# Shaping a minibinder against a Ruminococcus TetR regulator

The target is a TetR family transcriptional regulator from Ruminococcus.

Target sequence: MLDKGRCIMTNNIKQERRYRRTEALILNGLTTLLQQKSIKEITVRELADLVDINRSTFYLHYTDIYDLLEKTEQRLLQQLLDAVNQNWTLPETPKNFFAFLEQAFTILSENAQLCSALIGPNGDIAFLRNIEKMIREKGVQTLRSFAPRELREQDLQYAISFALAGCMGLIEHWLKNGCPETPTHMAELTLVLLREGTTSIGVPELAPHALH

Starting 65-residue minibinder: MAIFILFFLFALFPLFSSHPGLSPDSIFEALLNMALDILDDMGDSESTKQLKKFLRRKLKKRKKR

Co-folded model of the target and the binder:
Amino acid sequence: MLDKGRCIMTNNIKQERRYRRTEALILNGLTTLLQQKSIKEITVRELADLVDINRSTFYLHYTDIYDLLEKTEQRLLQQLLDAVNQNWTLPETPKNFFAFLEQAFTILSENAQLCSALIGPNGDIAFLRNIEKMIREKGVQTLRSFAPRELREQDLQYAISFALAGCMGLIEHWLKNGCPETPTHMAELTLVLLREGTTSIGVPELAPHALH
Amino acid sequence: MAIFILFFLFALFPLFSSHPGLSPDSIFEALLNMALDILDDMGDSESTKQLKKFLRRKLKKRKKR
Repeated sequence: MLDKGRCIMTNNIKQERRYRRTEALILNGLTTLLQQKSIKEITVRELADLVDINRSTFYLHYTDIYDLLEKTEQRLLQQLLDAVNQNWTLPETPKNFFAFLEQAFTILSENAQLCSALIGPNGDIAFLRNIEKMIREKGVQTLRSFAPRELREQDLQYAISFALAGCMGLIEHWLKNGCPETPTHMAELTLVLLREGTTSIGVPELAPHALH
Repeated sequence: MAIFILFFLFALFPLFSSHPGLSPDSIFEALLNMALDILDDMGDSESTKQLKKFLRRKLKKRKKR
């Protein structure tokens, strides 16, 4: 067995750079087309023409447009999970959750045009709303025992719906405006709005004006 | 999509984390199990498999402590 490690590593580094530059070019092209039309309407030919590559070059990286999107999502998710794992300490604390939010907003800002397109009208709105529905339904089931006994189940449903819609609204507005605030600022704002905005509904008798 | 699922699931934590008498550990464990239940219902994309593997590892580490 011959040791080709150094020669192979040099060629692999050069090939890896070109491979990744092509992936970045393709992803930027997809992001551009998603500003104009739904993902269902984008073809490989159209994308390859836009970024000035052969279709065969596209097929070296991906089988189709949905594979491109799936592999991109896998990479972004892995980035988030790696960052969370490096910063996550035990026991679980609100500081760990804040670090998670910071990393999530960082990933969103680094991919702002793509993420904005995917959560907008050219994305899969029906799929996203179905996920929100499942989280809402299972959230009530899961968190009922943690809610105050006096809180009605219907009010717990409203609180969860408010939290989900509020977070989506924050993300949409921030991304649409080009992420002018830092991820740290957005994480702080999210926690404040969720904690202070919903605390009174969990103990209604502490908000006398709401009793009228 | 998996990123948004994780973001939305952990947005529920602040609703209950300031409530007196509740353990943050028990809330986190409940949310992790809820996330796995939702992901099982979504089918087997590579992203959902990746996220499920991560969450199961976190639950395993918590039980050993």

All structures and changes in binding come from a prediction model's assessment of each variant, not from measurement.

## Along the binder's first helix

What does F8Y+I38V do to the starting design? It raises predicted affinity, and this variant becomes the incumbent, the best design so far. In binder helix 1, Y8 keeps the old phenylalanine's contacts with target I135, L164 and M168 and adds I131 and E132. Tyrosine plausibly suits a spot where hydrophobic side chains border an acidic one. In helix 2, the smaller V38 still meets target M134, I135 and K138. Neither substitution is tested alone, so the gain belongs to the pair.

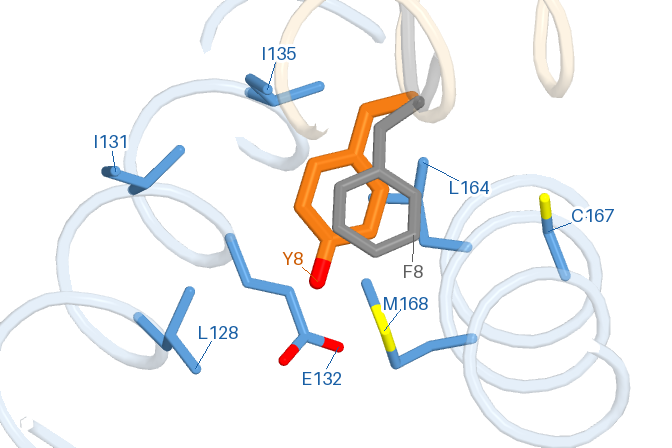
F8Y is shown near target I131, E132, I135, L164 and M168, with the old side chain gray, the new one orange and target residues blue. The close-ups each come from a single predicted structure, whose polar contacts are dashed; the discussion ignores those that don't recur across predictions.

How does L6N+L15Y+S18G, all in helix 1, compare? It scores below the incumbent and is dropped. Binder N6 still touches target F100, but offers a polar amide to an aromatic ring. Y15 keeps target T198 and trades I160 and A163 for A159, while G18 gives up the serine's faint contact with target R195 and T199. Poorer hydrophobic packing may be the cost, and glycine can also loosen a helix.

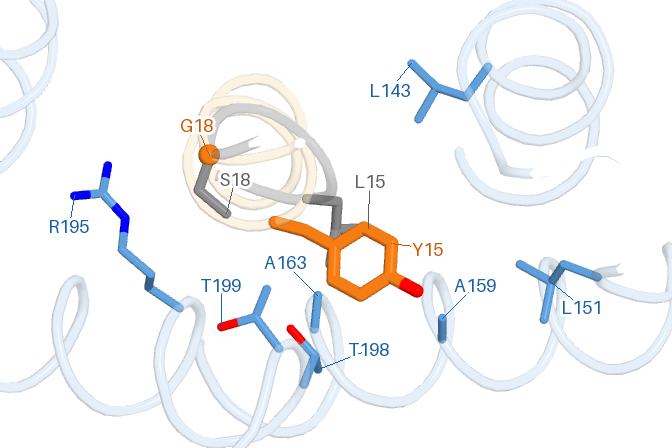
L15Y and S18G are shown with target residues including A159, A163, R195, T198 and T199.

## Contacts from helices 3 and 2

What happens with R62K in binder helix 3? It is predicted to be neutral, and the incumbent stays. Lysine rests against target L90 as arginine does. Both are long and positively charged, so this target loop sees much the same chemistry.

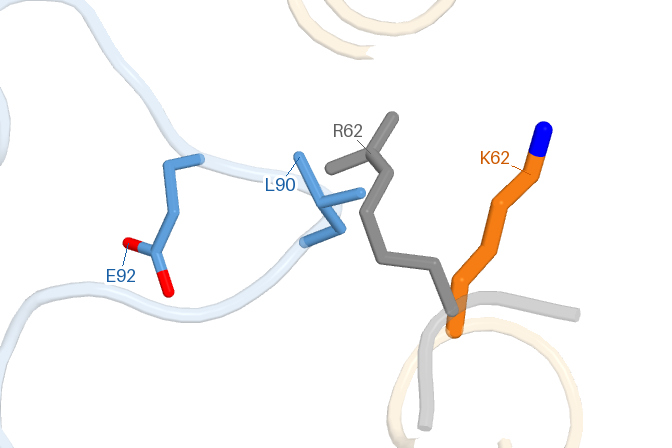
R62K is shown beside target L90 and E92.

And F54D, two turns earlier in that helix? It ranks far lower and is discarded. Binder D54 still touches target L81, but a short, charged carboxylate replaces a broad hydrophobic ring. Holding that charge against leucine is probably costly. Binder F4 and L6 also lose their contacts with target L108 and F100, so the disturbance reaches helix 1.

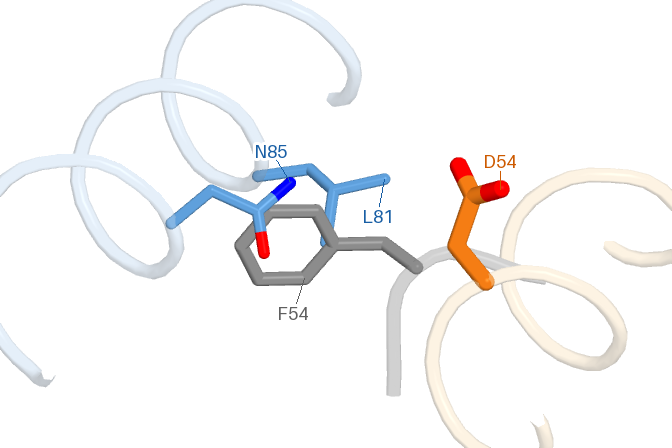
F54D is shown next to target L81 and N85.

What follows from V38W in helix 2? Predicted affinity is much lower, and V38 stays. The valine sits against target M134, I135 and K138, whereas the tryptophan variant cannot be placed reliably enough to read its contacts. Since isoleucine and valine both fit here, the large indole probably needs more room than the site offers.

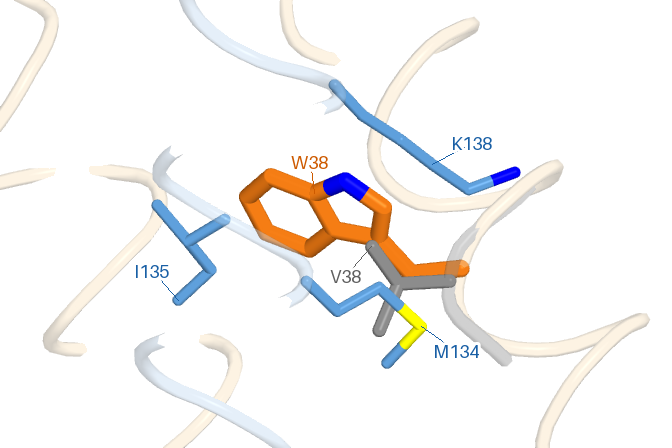
V38W is shown with target M134, I135 and K138.

## The two ends of helix 1

What is the effect of P20T, at the C-terminal end of helix 1? It outperforms the incumbent in silico and takes its place. The binder's proline has no consistent partner, while T20 lies against target F146. Nearby, binder F16, S18 and H19 pick up target T142, T199 and L151 respectively, although L12, P14 and L15 each lose a contact. Removing the rigid proline may let this end of the helix settle differently, so the benefit need not come from the F146 contact alone.

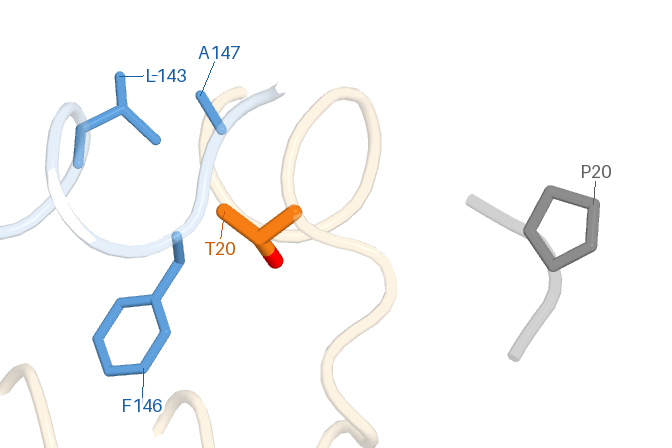
P20T is shown near target L143, F146 and A147, with the old binder laid onto the new pose.

How does the nearby S18A fare? It scores level with the incumbent and is not kept. Binder S18 both touches and hydrogen-bonds to target T199, and alanine retains only the touch. That hydrogen bond apparently contributes little, perhaps because water can serve as a partner equally well.

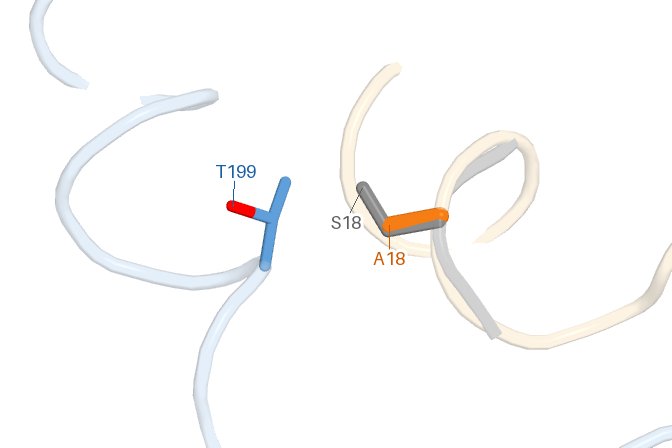
S18A is shown beside target T199.

What about A2V, at the opposite end? Predicted affinity is essentially unchanged, so A2 remains. The alanine contacts target L77, whereas V2 makes a backbone hydrogen bond to target E73. Binder M1 also shifts from target F127 to L118. The tip of the helix seems to exchange one set of contacts for another of similar worth.

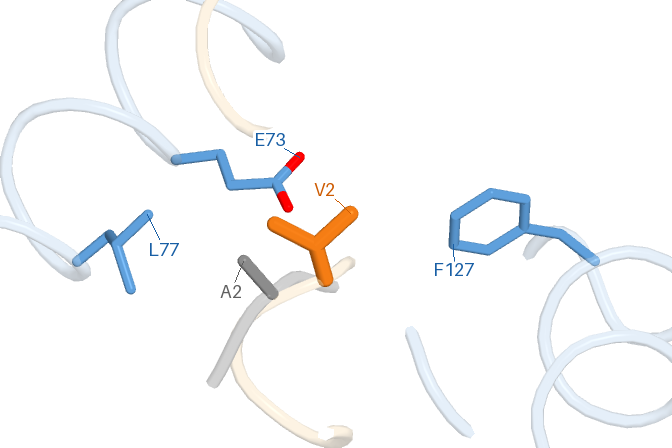
A2V is shown with target E73, L77 and F127.

## The body of helix 1 and its flanking contacts

Where does I3L+F13N+D41F rank? It falls far below the incumbent and is set aside. Binder I3 spans target L76, L77 and L80, but leucine reaches only L80. N13 loses the phenylalanine's contact with target F97 and finds no stable replacement. In helix 2, F41 touches target M134 at the expense of the aspartate's salt bridge to target K138. Each position gives something up, and this round cannot show which loss matters most.

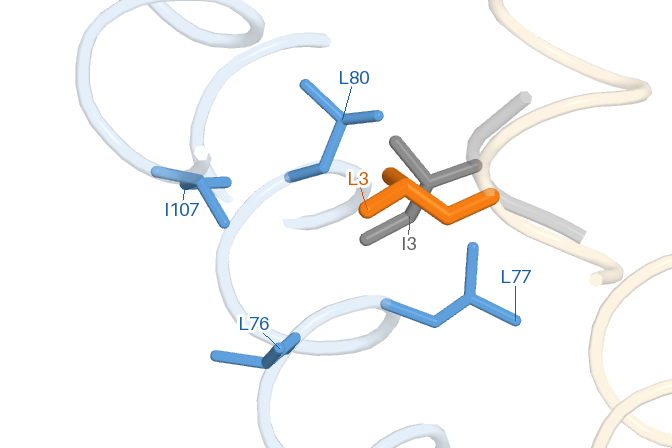
I3L is shown among target L76, L77, L80 and I107.

What does L6K+E46F bring? It is predicted to be strongly deleterious and is not carried forward. In the incumbent, binder L6 lies against target F100, while E46 in helix 3 touches target Q74 and makes a backbone hydrogen bond to target E70. The variant's placement is too uncertain to describe new contacts. A lysine charge among hydrophobic residues is a plausible cause, consistent with the earlier round containing L6N, but F46 may contribute too.

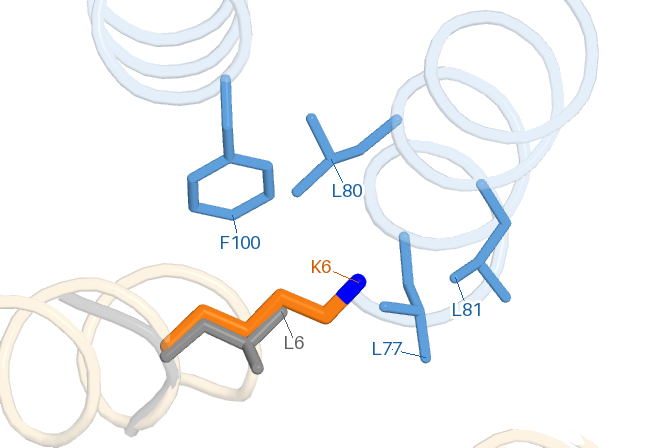
L6K is shown with target L77, L80, L81 and F100.

How does F10S+A11S+E46M turn out? It ranks about even with the incumbent, which stays. Binder S10 keeps target F97 but loses F100, and S11 adds target A163 to the existing C167 contact. M46 preserves the backbone hydrogen bond and lies along target E70, K71 and Q74. Gains and losses may cancel, or neither the ring at binder position 10 nor the charge at 46 may matter much.

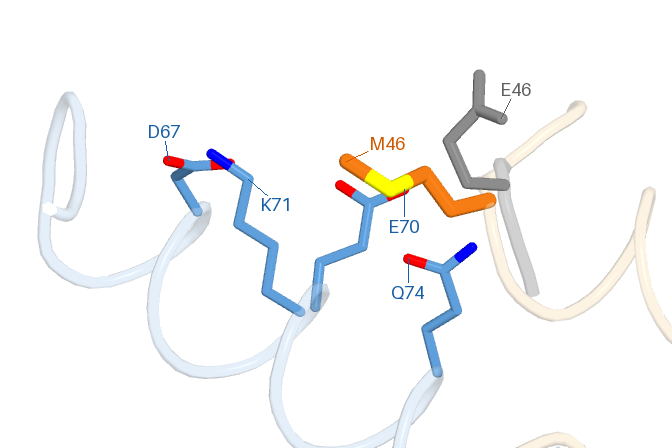
E46M is shown beside target D67, E70, K71 and Q74.

## Around binder positions 19 and 20

What comes of H19A+M34Q? The pair underperforms badly in silico and is dropped. Binder H19 contacts target L151, T199 and I201 and hydrogen-bonds to the backbone of target T198, whereas alanine only grazes target G202. In helix 2, Q34 keeps target K138 but loses the methionine's contact with G139. Thinner packing at either site could account for the decline.

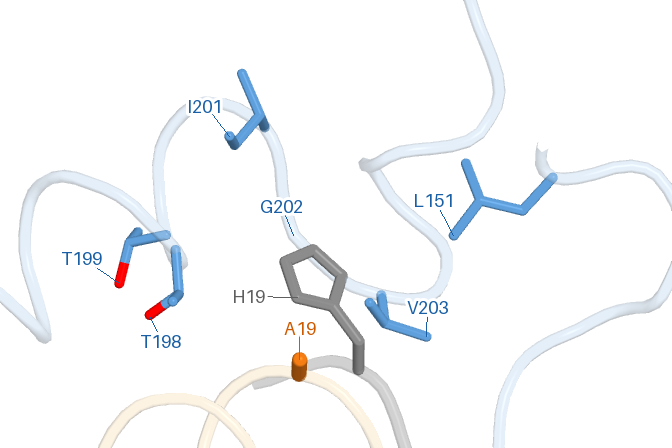
H19A is shown near target L151, T198, T199, I201 and G202.

And F13H+H19V+E46P? This combination is predicted to be beneficial and becomes the incumbent. Binder H13 keeps target F97, adds W88 and E92, and hydrogen-bonds to E92. Histidine offers both a ring and polar nitrogens, which may explain why it engages where asparagine does not. V19 gives up the hydrogen bond to target T198 but meets target L143 and I201, suggesting that this position can work through hydrophobic bulk that alanine lacks. P46, at the start of helix 3 where proline is often comfortable, touches target E70 and Q74 without the old backbone hydrogen bond. The three contributions cannot be separated.

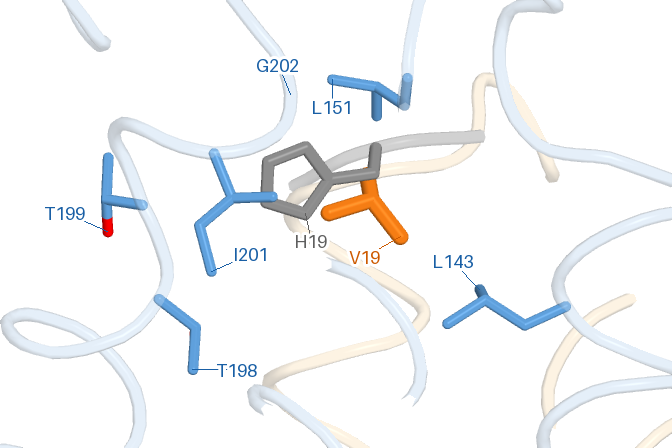
H19V is shown with target residues including L143, L151, T198 and I201.

What does T20V+M42T do? It scores far below the incumbent and is not retained. Binder V20 keeps target F146 and adds A147, so there is no evident packing loss there. In the loop after helix 2, T42 still touches target I131 and M134 but no longer reaches F127 as methionine does. The shorter, more polar side chain may cover that hydrophobic patch poorly, though losing the hydroxyl at binder position 20 could also matter.

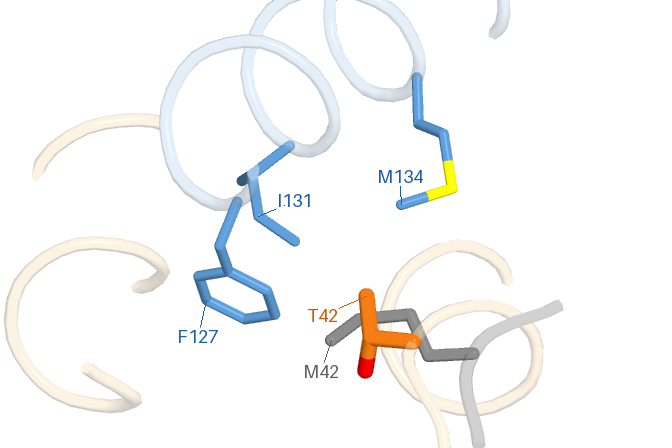
M42T is shown beside target F127, I131 and M134.

## Mid-helix 1 and the face of helix 3

How does A11F+L22F+Q50F compare? Its predicted affinity is lower, and the incumbent holds. Binder F11 extends from target C167 to F105, I171, T190 and L194, while F22, in a loop, meets target F146 just as leucine does. F50 contacts target L77, Q78 and L81 but cannot make the glutamine's hydrogen bonds to target Q78 and the Q74 backbone. Those lost bonds, or crowding at binder position 11, may outweigh the extra packing. Touching more residues does not guarantee a better design.

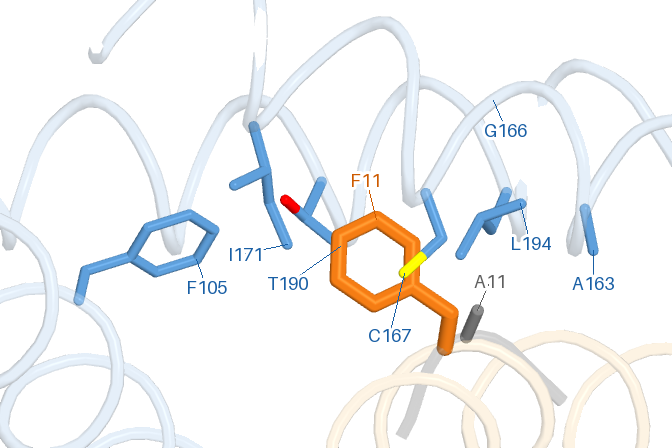
A11F is shown among target F105, C167, I171, T190 and L194.

What is the result of F10A+R62V? It ranks higher and becomes the incumbent. Binder F10 touches target W88, F100 and L101, while the much smaller A10 meets only F97. V62 keeps the contact with target L90, now through a purely hydrophobic side chain. Elsewhere, binder M1, V19 and M34 gain target L118, A147 and G139 respectively. Removing the ring may let helix 1 seat more comfortably, which fits the neutral round containing F10S, but the contacts do not clearly explain the gain or assign it to either substitution.

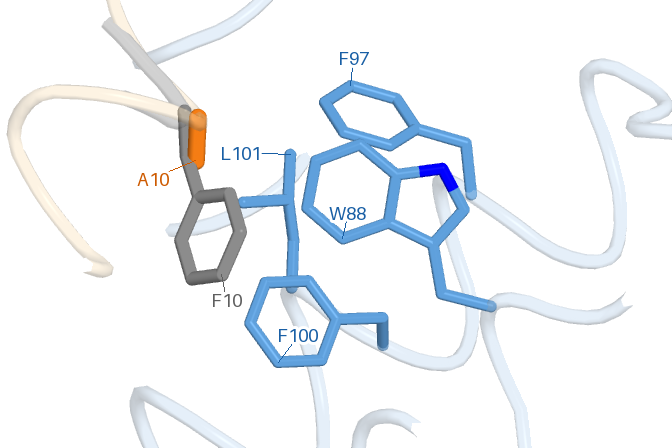
F10A is shown with target W88, F97, F100 and L101.

## The complete interface

This last incumbent is the best design overall. It carries F8Y+F10A+F13H+H19V+P20T+I38V+E46P+R62V, ranks far higher than the starting design and has a confidently predicted interface.

Final sequence: MAIFILFYLAALHPLFSSVTGLSPDSIFEALLNMALDVLDDMGDSPSTKQLKKFLRRKLKKVKKR

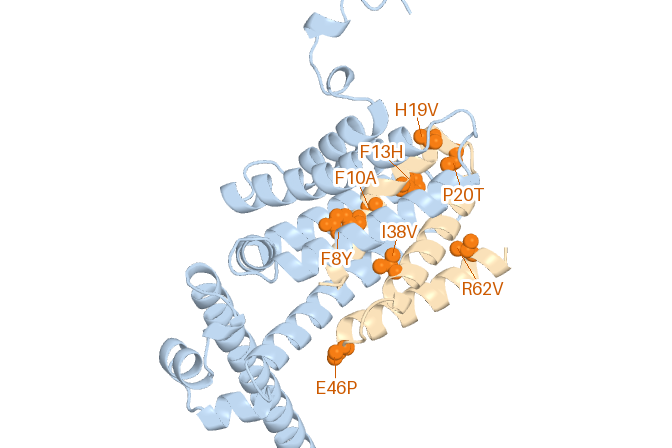
The whole final complex is shown with the target pale blue, the binder pale orange and the side chains that differ from the start as orange spheres.

## What this target wants from a binder

The predictions favor a largely hydrophobic helix 1. Binder I3, F4, L6 and F7 cover target residues including L77, L80, L108 and I119, while L12, L15 and F16 cover I160, L164 and L143. Rings with a polar group appear to suit the mixed sites: binder Y8 by target I131 and I135, and binder H13 between target W88, F97 and E92. Small side chains suffice at binder positions 10 and 11. At the end of the helix, the modelled preference is for binder V19 against target L143 and for threonine over proline at 20, beside target F146.

Beyond helix 1, the predictions favor a compact, branched residue at binder position 38 and a hydrophobic one such as F54 against target L81. The best design also keeps binder M34 by target G139, M42 by target F127, the D41 salt bridge to target K138 and the Q50 hydrogen bonds to target Q74 and Q78, although none of these is tested alone. Binder positions 2, 18, 46 and 62 appear more tolerant.

The clearest things to avoid, by these predictions, are aspartate at binder position 54 and tryptophan at 38. Combined substitutions also caution against polar or charged residues at binder position 6, shrinking 19 to alanine, and trading established hydrogen bonds or salt bridges for aromatic bulk.